Side-chain edits in a minibinder against DinB

The target was the damage-inducible protein DinB from Actinomycetota.

Target sequence: MSIGMERLLRHMAWANQNTIEHIKSLPEEALKSFATNSEWFVAEILHHIVDSADAYVFRITGEHPNLPGESITEIEKIADLDSLAQQSAVIDAALLDSVKLDDEQLEFTNYSGNLVRRWRSTILSQAIHHATEHRAQISAAIEARGFSPLNLDDLDLWSYETEQG

Starting binder sequence: VRIGNLPARPTAEEFRDAVRFLAAHLPEDRGPHLMTLLKRYERAVAAGDKEKQREVAESIRRVYRRHF

A model of the two together, with the target as the first chain:
């Protein structure tokens, strides 16, 4: 049996939810944290993770998942994170569902308007790496502003596997 | 990519056009994020919310400062 991507996508979904829950536990001003002047706010990063994942689902399936709300919820206050978490769970489940499909090259128009061909596995791998990179960015940003950082060791694959038994 | 010829105190239309141009020339990860910020900026302009308009413009300039 070959090694698949299922565990990676399940971990990503779990880590995304835990990241949102951690930010929900912080004072509302944490949403405007950034590590350096060239970095965007945590609120913007959270929206971007979910919005990008929604775009990846569209590239794979040709459709957006049926989400609560008409667009990915922009984060202005802590309460907005409840809606974002619900949207993220639906989107990440759709990404996970696509691992059942054979790998193939998909055609889509990228952000710049160019028609490109990408393997389904490339798009799924990009979703995993993208969420991971931004999770580290979020942790650094909140710590730089004096808030409790994410414990990235508690959110890694080793911790995920332990939790699953 | 850099924005050319943007005045120090641009009109909302001048700022929008400059930011839209930049977003179209940014990589896959950055372009969509910048367009999200621009949409927030435009909503603030339409609502007459000068404080939010300034706040979003400052965020755009801060994050993408090497392009301005």
């Amino acid at each position: 049996m070959s090694i698949g991507m299922e565990r990676l996508l399940r971990h990503m979904a779990w880590a995304n939810q835990n990241t949102i829950e951690h930010i929900k536990s912080l004072p509302e001003e944490a949403l405007k944290s950034f590590a350096t002047n060239s970095e965007w706010f945590v609120a913007e990063i959270l929206h971007h993770i979910v919005d990008s994942a929604d775009a990846y689902v569209f590239r794979i399936t040709g459709e957006h998942p049926n989400l609560p709300g008409e667009s990915i919820t922009e984060i202005e206050k802590i309460a907005d994170l409840d809606s974002l978490a619900q949207q993220s769970a639906v989107i990440d489940a759709a990404l996970l569902d696509s691992v059942k499909l054979d790998d193939e090259q998909l055609e889509f128009t990228n952000y710049s308007g160019n028609l490109v061909r990408r393997w389904r596995s490339t798009i799924l791998s990009q979703a995993i790496h993208h969420a991971t990179e931004h999770r580290a960015q979020i942790s650094a940003a909140i710590e730089a502003r004096g808030f409790s950082p994410l414990n990235l060791d508690d959110l890694d694959l080793w911790s995920y596997e332990t939790e699953q038994g | 990519v850099r924005i050319g010829n943007l005045p120090a105190r641009p009109t909302a239309e001048e700022f929008r056009d400059a930011v839209r141009f930049l977003a179209a020339h940014l990589p896959e990860d950055r372009g969509p994020h910048l367009m999200t910020l621009l949409k927030r900026y435009e909503r603030a302009v339409a609502a007459g919310d000068k404080e939010k308009q300034r706040e979003v413009a400052e965020s755009i300039r801060r994050v993408y400062r090497r392009h301005f």

All structures and binding effects described here were predicted by computation, and none is an experimental finding.

1. The first mutant of the binder had leucine in place of Ala24, glutamate in place of Leu37 and leucine in place of Arg62. Ala24 had grazed target Tyr111 and Ser112, and Leu37 had no steady partner. Arg62 had hydrogen-bonded to the backbone of target Glu39 and rested against Glu39 and Phe41. Introducing these edits was predicted to lower binding, and the starting design remained the running best. No reliable complex emerged, although the uncompensated loss of the Arg62 contacts was a plausible cause.

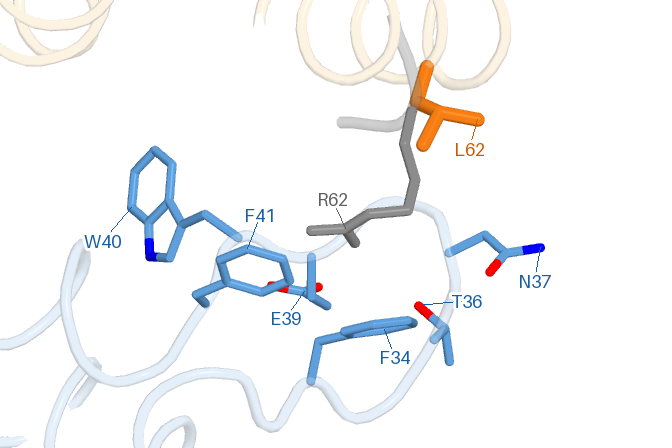
Leucine (orange) in place of binder Arg62 (gray), overlaid on the earlier pose, with target residues including Glu39 and Phe41 in blue. These views use one predicted model apiece and draw its polar contacts as dashes; the text goes by what most predictions agree on, which may be fewer bonds.

2. Proline went in place of Gly31, arginine in place of Lys52 and lysine in place of Arg62. On the target, Gly31 had brushed Tyr111, Lys52 had formed a salt bridge with Glu76, and Arg62 had held Glu39 and Phe41. Modelled binding deteriorated, and the mutant could not be placed with confidence. Keeping both positive charges was thus not enough, though proline may also have disturbed the binder's second helix.

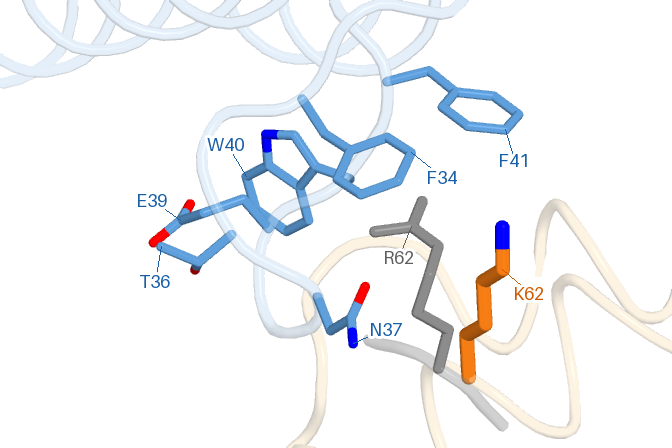
Lysine in place of binder Arg62, overlaid on the earlier pose beside target Glu39, Trp40 and Phe41.

3. The only edit was arginine in place of Val63, a third-helix residue that had lain against target Trp40. The predicted effect on affinity was severely detrimental. No dependable pose was found, but a long, charged side chain probably fitted poorly where compact valine had met the indole ring.

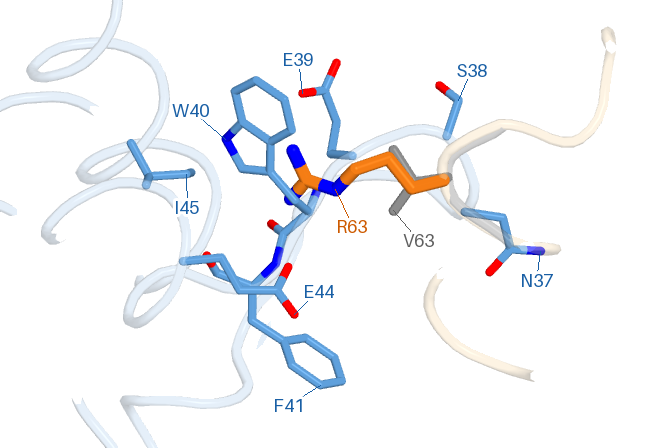
Arginine in place of binder Val63, overlaid on the earlier pose near target Glu39 and Trp40.

4. This mutant carried methionine in place of Leu26, histidine in place of Lys52 and alanine in place of Arg62. Leu26, in a loop, had skimmed target Tyr111 and Ser112, while Lys52 had engaged target Glu76, and Arg62 target Glu39 and Phe41. Our calculations indicated that the edits disfavored complex formation. The binding geometry was uncertain, but removing two cations from an acidic surface may have been costly.

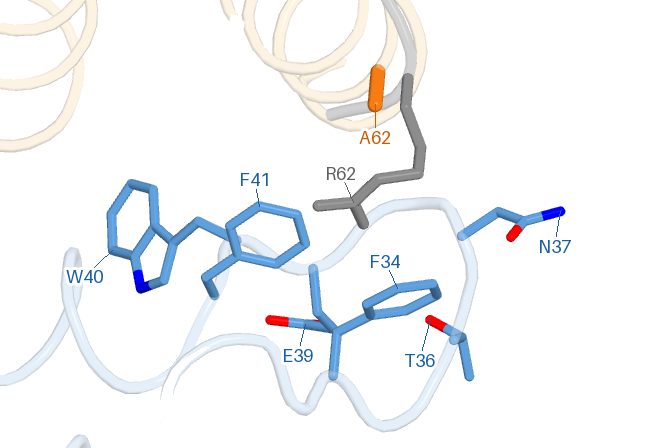
Alanine in place of binder Arg62, overlaid on the earlier pose near target Glu39 and Phe41.

5. Alanine went in place of Pro32, arginine in place of Ser59 and asparagine in place of Arg62. On the target, Pro32 had leaned on Tyr111, Ser59 had hydrogen-bonded to Glu44, and Arg62 had held Glu39 and Phe41. Predicted binding strength seemed far higher than for the running best, and all three edits were carried forward. The binder shifted, with Ala32 still against Tyr111 and Asn62 lacking a steady partner. Its new Arg59 formed a salt bridge with target Glu44, lay against Phe41 and hydrogen-bonded to the backbone of Ser38 and Glu39. It appeared to take over the role of Arg62 while adding a charge pair, although no edit was tested alone.

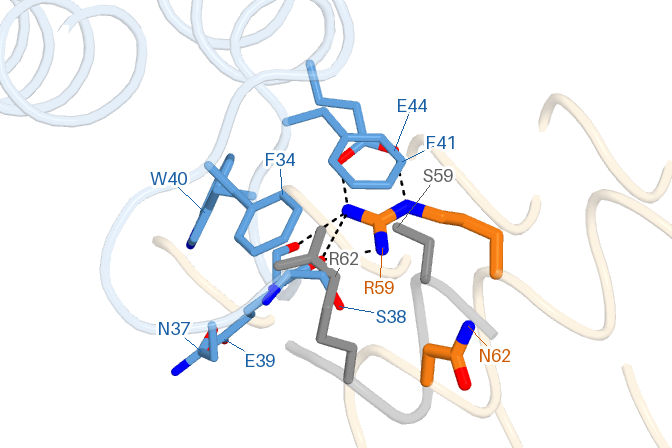
Arginine in place of binder Ser59 and asparagine in place of Arg62, with target Ser38, Glu39, Phe41 and Glu44.

6. The edits were aspartate in place of Ala24, tyrosine in place of His33 and isoleucine in place of Arg59. The Ala24 backbone had bonded to target Ser112, His33 had met target Trp40, Glu44 and the Glu39 backbone, and Arg59 had made the contacts just described. Introducing the three was predicted to lower binding sharply. Tyr33 kept the packing but lost the hydrogen bond, while Asp24 and Ile59 scarcely reached the target. The loss of polar links at all three sites was the likely reason.

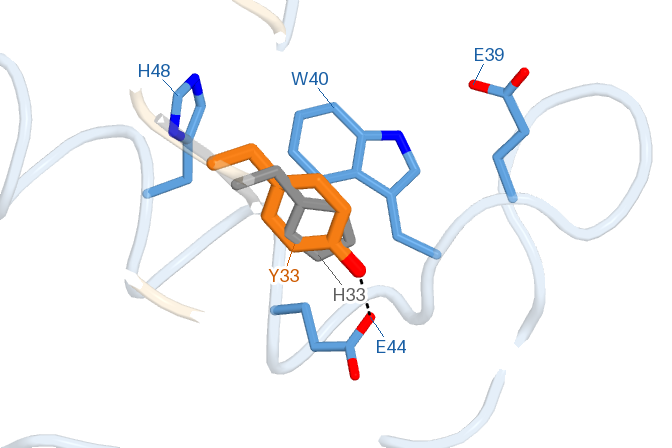
Tyrosine in place of binder His33, with target Glu39, Trp40, Glu44 and His48.

7. Arginine went in place of His33, valine in place of Thr36 and alanine in place of Arg59. His33 and Arg59 had both engaged the target around Glu39 and Glu44, while Thr36 had grazed target His47, Asp51 and Thr73. Computed binding deteriorated greatly, and no trustworthy pose remained. Alanine could not replace the arginine's salt bridge or hydrogen bonds, which probably contributed.

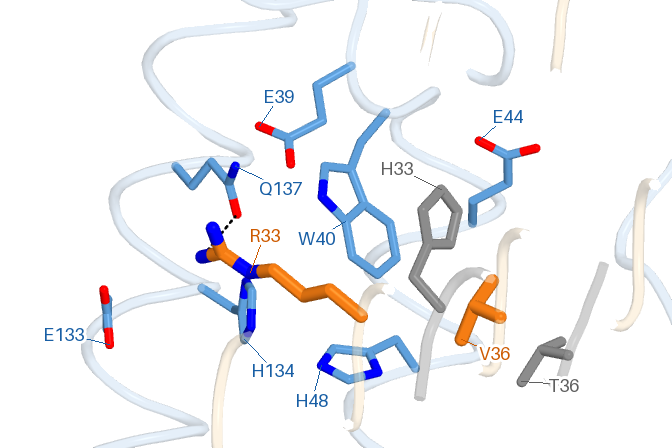
Arginine in place of binder His33 and valine in place of Thr36, with target Trp40, Glu44 and His48.

8. This mutant had tryptophan in place of Arg30, a second-helix residue that had formed a salt bridge with target Glu39. The expected effect on affinity was detrimental. Trp30 settled against target Asn37, and binder Arg59 lost its bond to the target Ser38 backbone. The new packing apparently did not repay the lost polar contacts.

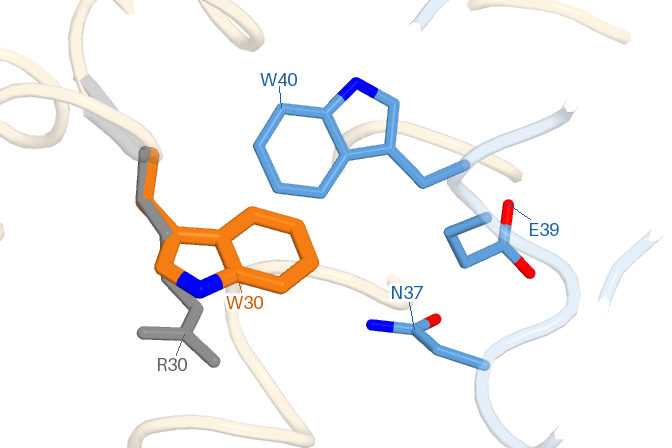
Tryptophan in place of binder Arg30, with target Asn37, Glu39 and Trp40.

9. Leucine went in place of Ala32, which had rested on target Tyr111. Our calculations indicated that this disfavored complex formation. Leu32 reached target His48 as well as Tyr111, but the binder lost links to target Ser112, Glu39 and Thr73 while gaining others to Trp40 and Glu74. The larger side chain may have nudged the second helix out of its preferred seat.

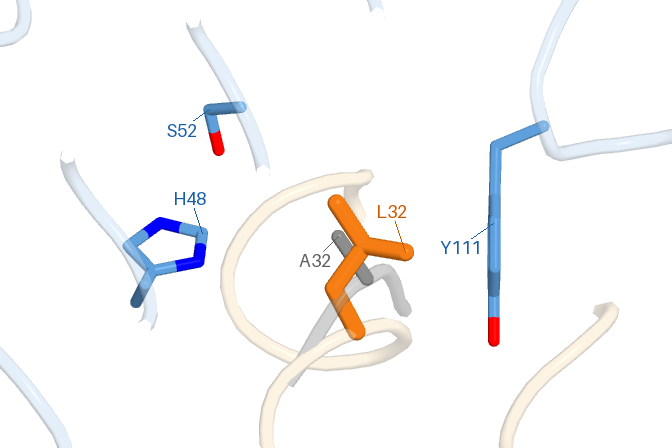
Leucine in place of binder Ala32, with target His48, Ser52 and Tyr111.

10. The edits were isoleucine in place of both Thr36 and Leu37, and phenylalanine in place of Arg65. Thr36 had lightly touched target His47, Asp51 and Thr73, Leu37 had brushed target Glu44, and Arg65 had no steady partner. Modelled binding strength seemed lower than for the running best. Ile36 pressed on target His47 and His48, Ile37 met Glu44, and Phe65 stayed unengaged. Links to target Glu39 and Thr73 disappeared as others formed. Branched hydrocarbon was perhaps a poor match for this polar patch.

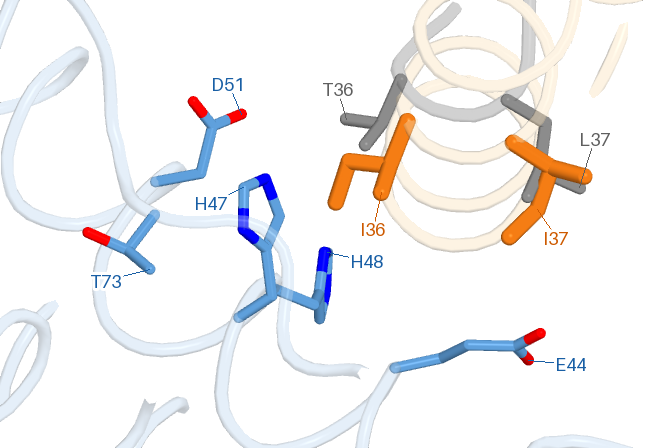
Isoleucine in place of binder Thr36 and Leu37, with target Glu44, His47 and His48.

11. Glutamate went in place of Asp29, valine in place of Lys52 and asparagine in place of Arg59. On the target, Asp29 had hydrogen-bonded to His48, His130 and His134, Lys52 had paired with Glu74, and Arg59 had held Glu44 and the neighboring loop. Introducing these edits was predicted to lower binding greatly. The mutant had no well-defined pose, possibly because three polar anchors had changed at once.

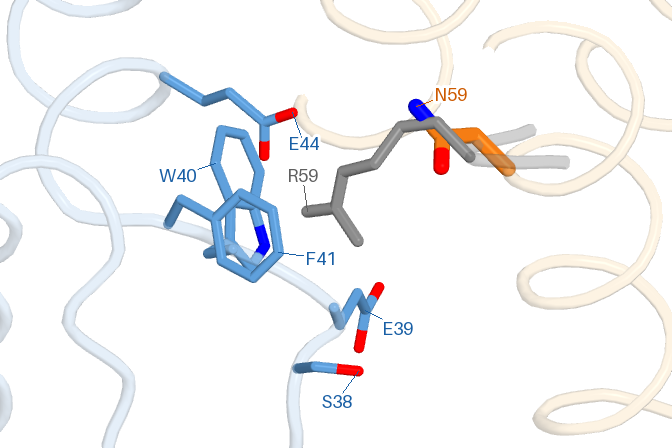
Asparagine in place of binder Arg59, overlaid on the earlier pose near target Glu39, Phe41 and Glu44.

12. This mutant had tyrosine in place of Arg30, the salt-bridge partner of target Glu39. Predicted binding improved greatly, and the mutant became the running best. Tyr30 lay against target Glu39 and Trp40 and hydrogen-bonded to the Glu39 backbone. Nearby, binder Glu28 exchanged a salt bridge with the target's own Arg59 for contacts with target Asn110 and the Tyr111 backbone. The phenol probably suited this site by supplying both an aromatic face and a hydrogen bond, whereas tryptophan had supplied only packing.

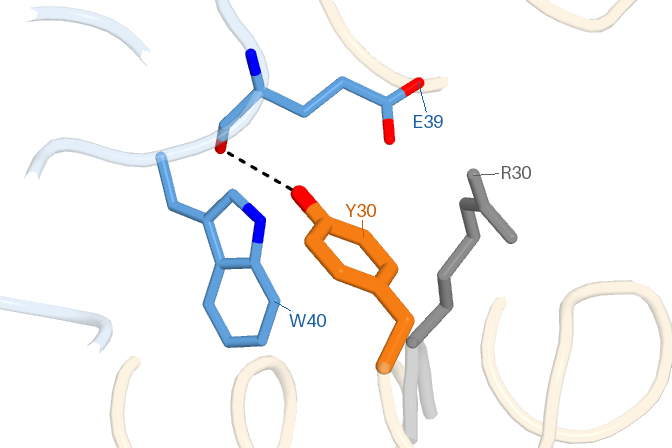
Tyrosine in place of binder Arg30, with target Glu39 and Trp40.

13. Valine went in place of Ile3, proline in place of Ala12 and lysine in place of Arg43. Only Arg43 had a steady contact, a hydrogen bond to the backbone of target Ser71. The computed effect on affinity was strongly detrimental. Lys43 merely grazed target Thr73, and binder Glu28 reverted to its earlier pairing. These changes hardly explained so large a loss, and proline may instead have altered the binder's first helix.

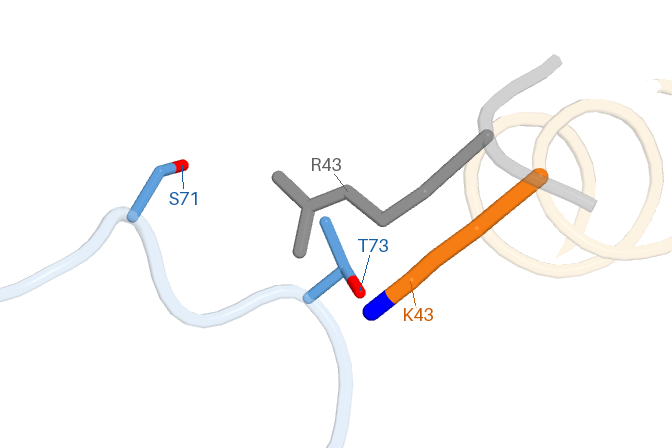
Lysine in place of binder Arg43, with target Ser71 and Thr73.

14. The edits were aspartate in place of Glu28, proline in place of Ala32 and alanine in place of Lys52. On the target, Glu28 had touched Asn110 and Tyr111, Ala32 had met Tyr111, and Lys52 had paired with Glu74. Our calculations indicated that the combination disfavored complex formation. Asp28 gained a salt bridge with target Arg59, Pro32 added contacts with target His48 and Ser52, and Ala52 had no partner. Binder Asp29 traded its hydrogen-bond network with the three target histidines for other bonds, including ones to Tyr56 and Gln126. That rearrangement and the lost Lys52 salt bridge were both plausible causes.

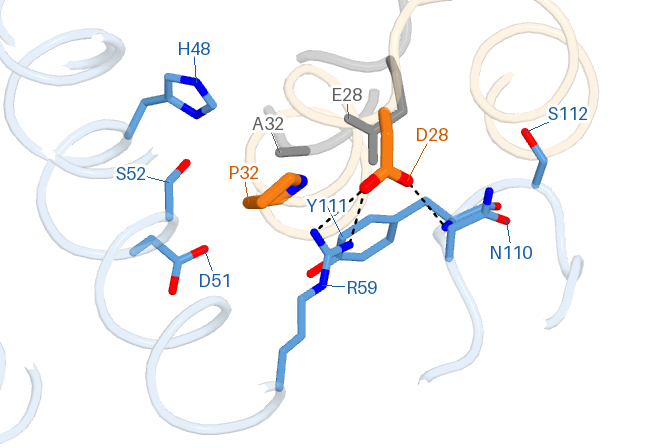
Aspartate in place of binder Glu28 and proline in place of Ala32, with target His48, Arg59, Asn110 and Tyr111.

15. Serine went in place of Thr36, glutamine in place of Leu37 and lysine in place of Arg43. Thr36 had rested on target His47 and Thr73, Leu37 had no steady partner, and Arg43 had bonded to the target Ser71 backbone. Predicted binding strength seemed higher than for the running best, and all three edits were kept. The new side chains touched the target faintly or not at all. Elsewhere some contacts lapsed, but binder Tyr30, His33 and Lys52 gained target Asn37, His48 and Glu76, respectively. The benefit was probably indirect and could not be assigned to one edit.

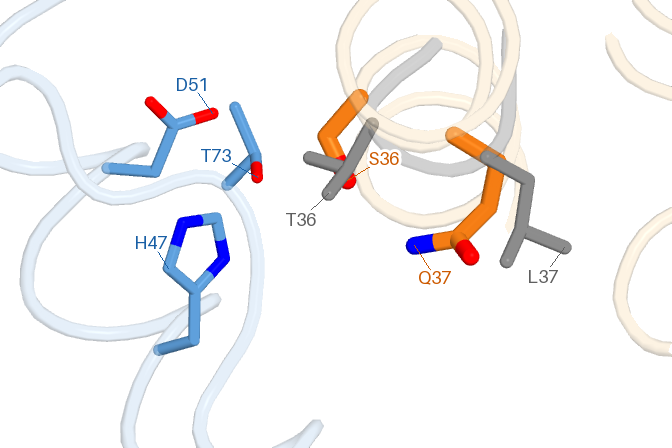
Serine in place of binder Thr36 and glutamine in place of Leu37, with target His47, Asp51 and Thr73.

16. This mutant had tryptophan in place of Tyr30, which had lain against target Trp40 and hydrogen-bonded to Asn37 and the Glu39 backbone. Introducing it was predicted to lower binding sharply. Trp30 only leaned on target Asn37, which also lost its hydrogen bond with binder Arg66. As in mutant 8, the bulkier indole seemed unable to make the polar contacts available at this loop.

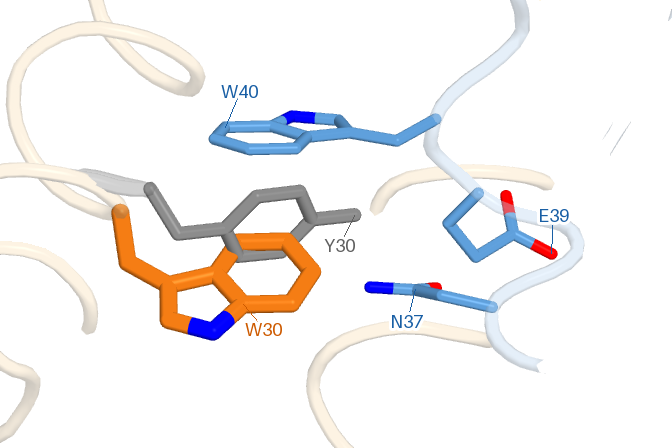
Tryptophan in place of binder Tyr30, with target Asn37, Glu39 and Trp40.

17. Aspartate went in place of Glu28, glutamate in place of Arg59 and tryptophan in place of Arg66. On the target, Glu28 had touched Asn110 and Tyr111, the binder's Arg59 had paired with Glu39 and Glu44, and Arg66 had bonded to Asn37 and the Thr36 backbone. Modelled binding deteriorated greatly. Asp28 paired with target Arg59, but Trp66 found no partner and binder Tyr30 lost its hold on the target loop. Glu59 stayed against target Phe41 with its negative charge close to Glu44, so repulsion probably compounded the lost hydrogen bonds.

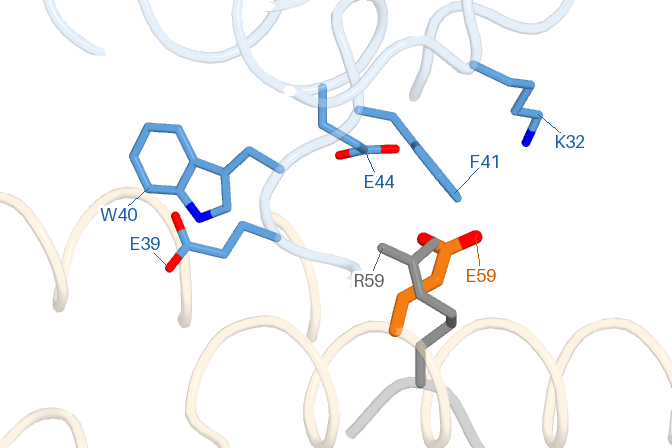
Glutamate in place of binder Arg59, with target Glu39, Phe41 and Glu44.

The best design overall was mutant 15, predicted to bind far better than the start and with a confidently modelled interface. It differed from the start by Tyr30, Ala32, Ser36, Gln37, Lys43, Arg59 and Asn62.

Final binder sequence: VRIGNLPARPTAEEFRDAVRFLAAHLPEDYGAHLMSQLKRYEKAVAAGDKEKQREVAERIRNVYRRHF

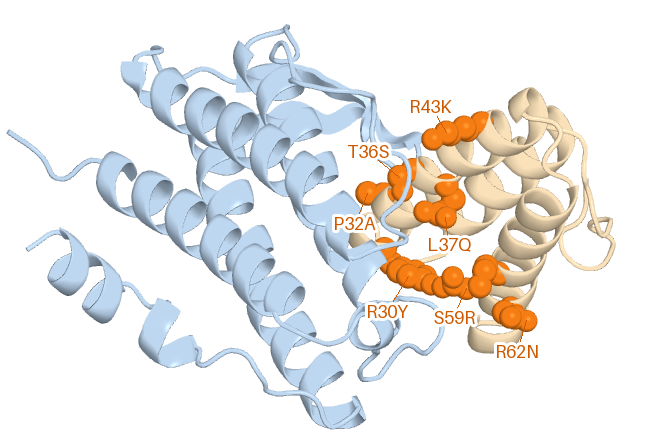
The final complex, with the target pale blue, the binder pale orange and the side chains that differ from the start as orange spheres.

The predictions favored a binder that held the target loop from Thr36 to Phe41 through both packing and hydrogen bonds. The clearest preference was for tyrosine at binder position 30. Arginine at 59, facing target Glu39 and Glu44, also appeared important, although it was only ever changed alongside other residues. Binder Asn62, Val63 and Arg66 completed the hold on that loop.

Along the second helix, the favored design set Asp29 among target His48, His130 and His134, and His33 against target Trp40, Glu44 and His48. Binder Glu28, Met35 and a small Ala32 met target Tyr111, while the cations Arg40 and Lys52 complemented the acidic surface formed by target Glu44, Glu74 and Glu76. Polar residues at binder positions 36 and 37 accompanied a further predicted gain.

Single edits argued against tryptophan at binder position 30, leucine at 32 and arginine at 63. Combined edits argued more tentatively against a neutral or acidic residue at 59, loss of the charge at 52, branched hydrophobic residues at 36, and removal of Arg62 without another side chain to take over its contacts.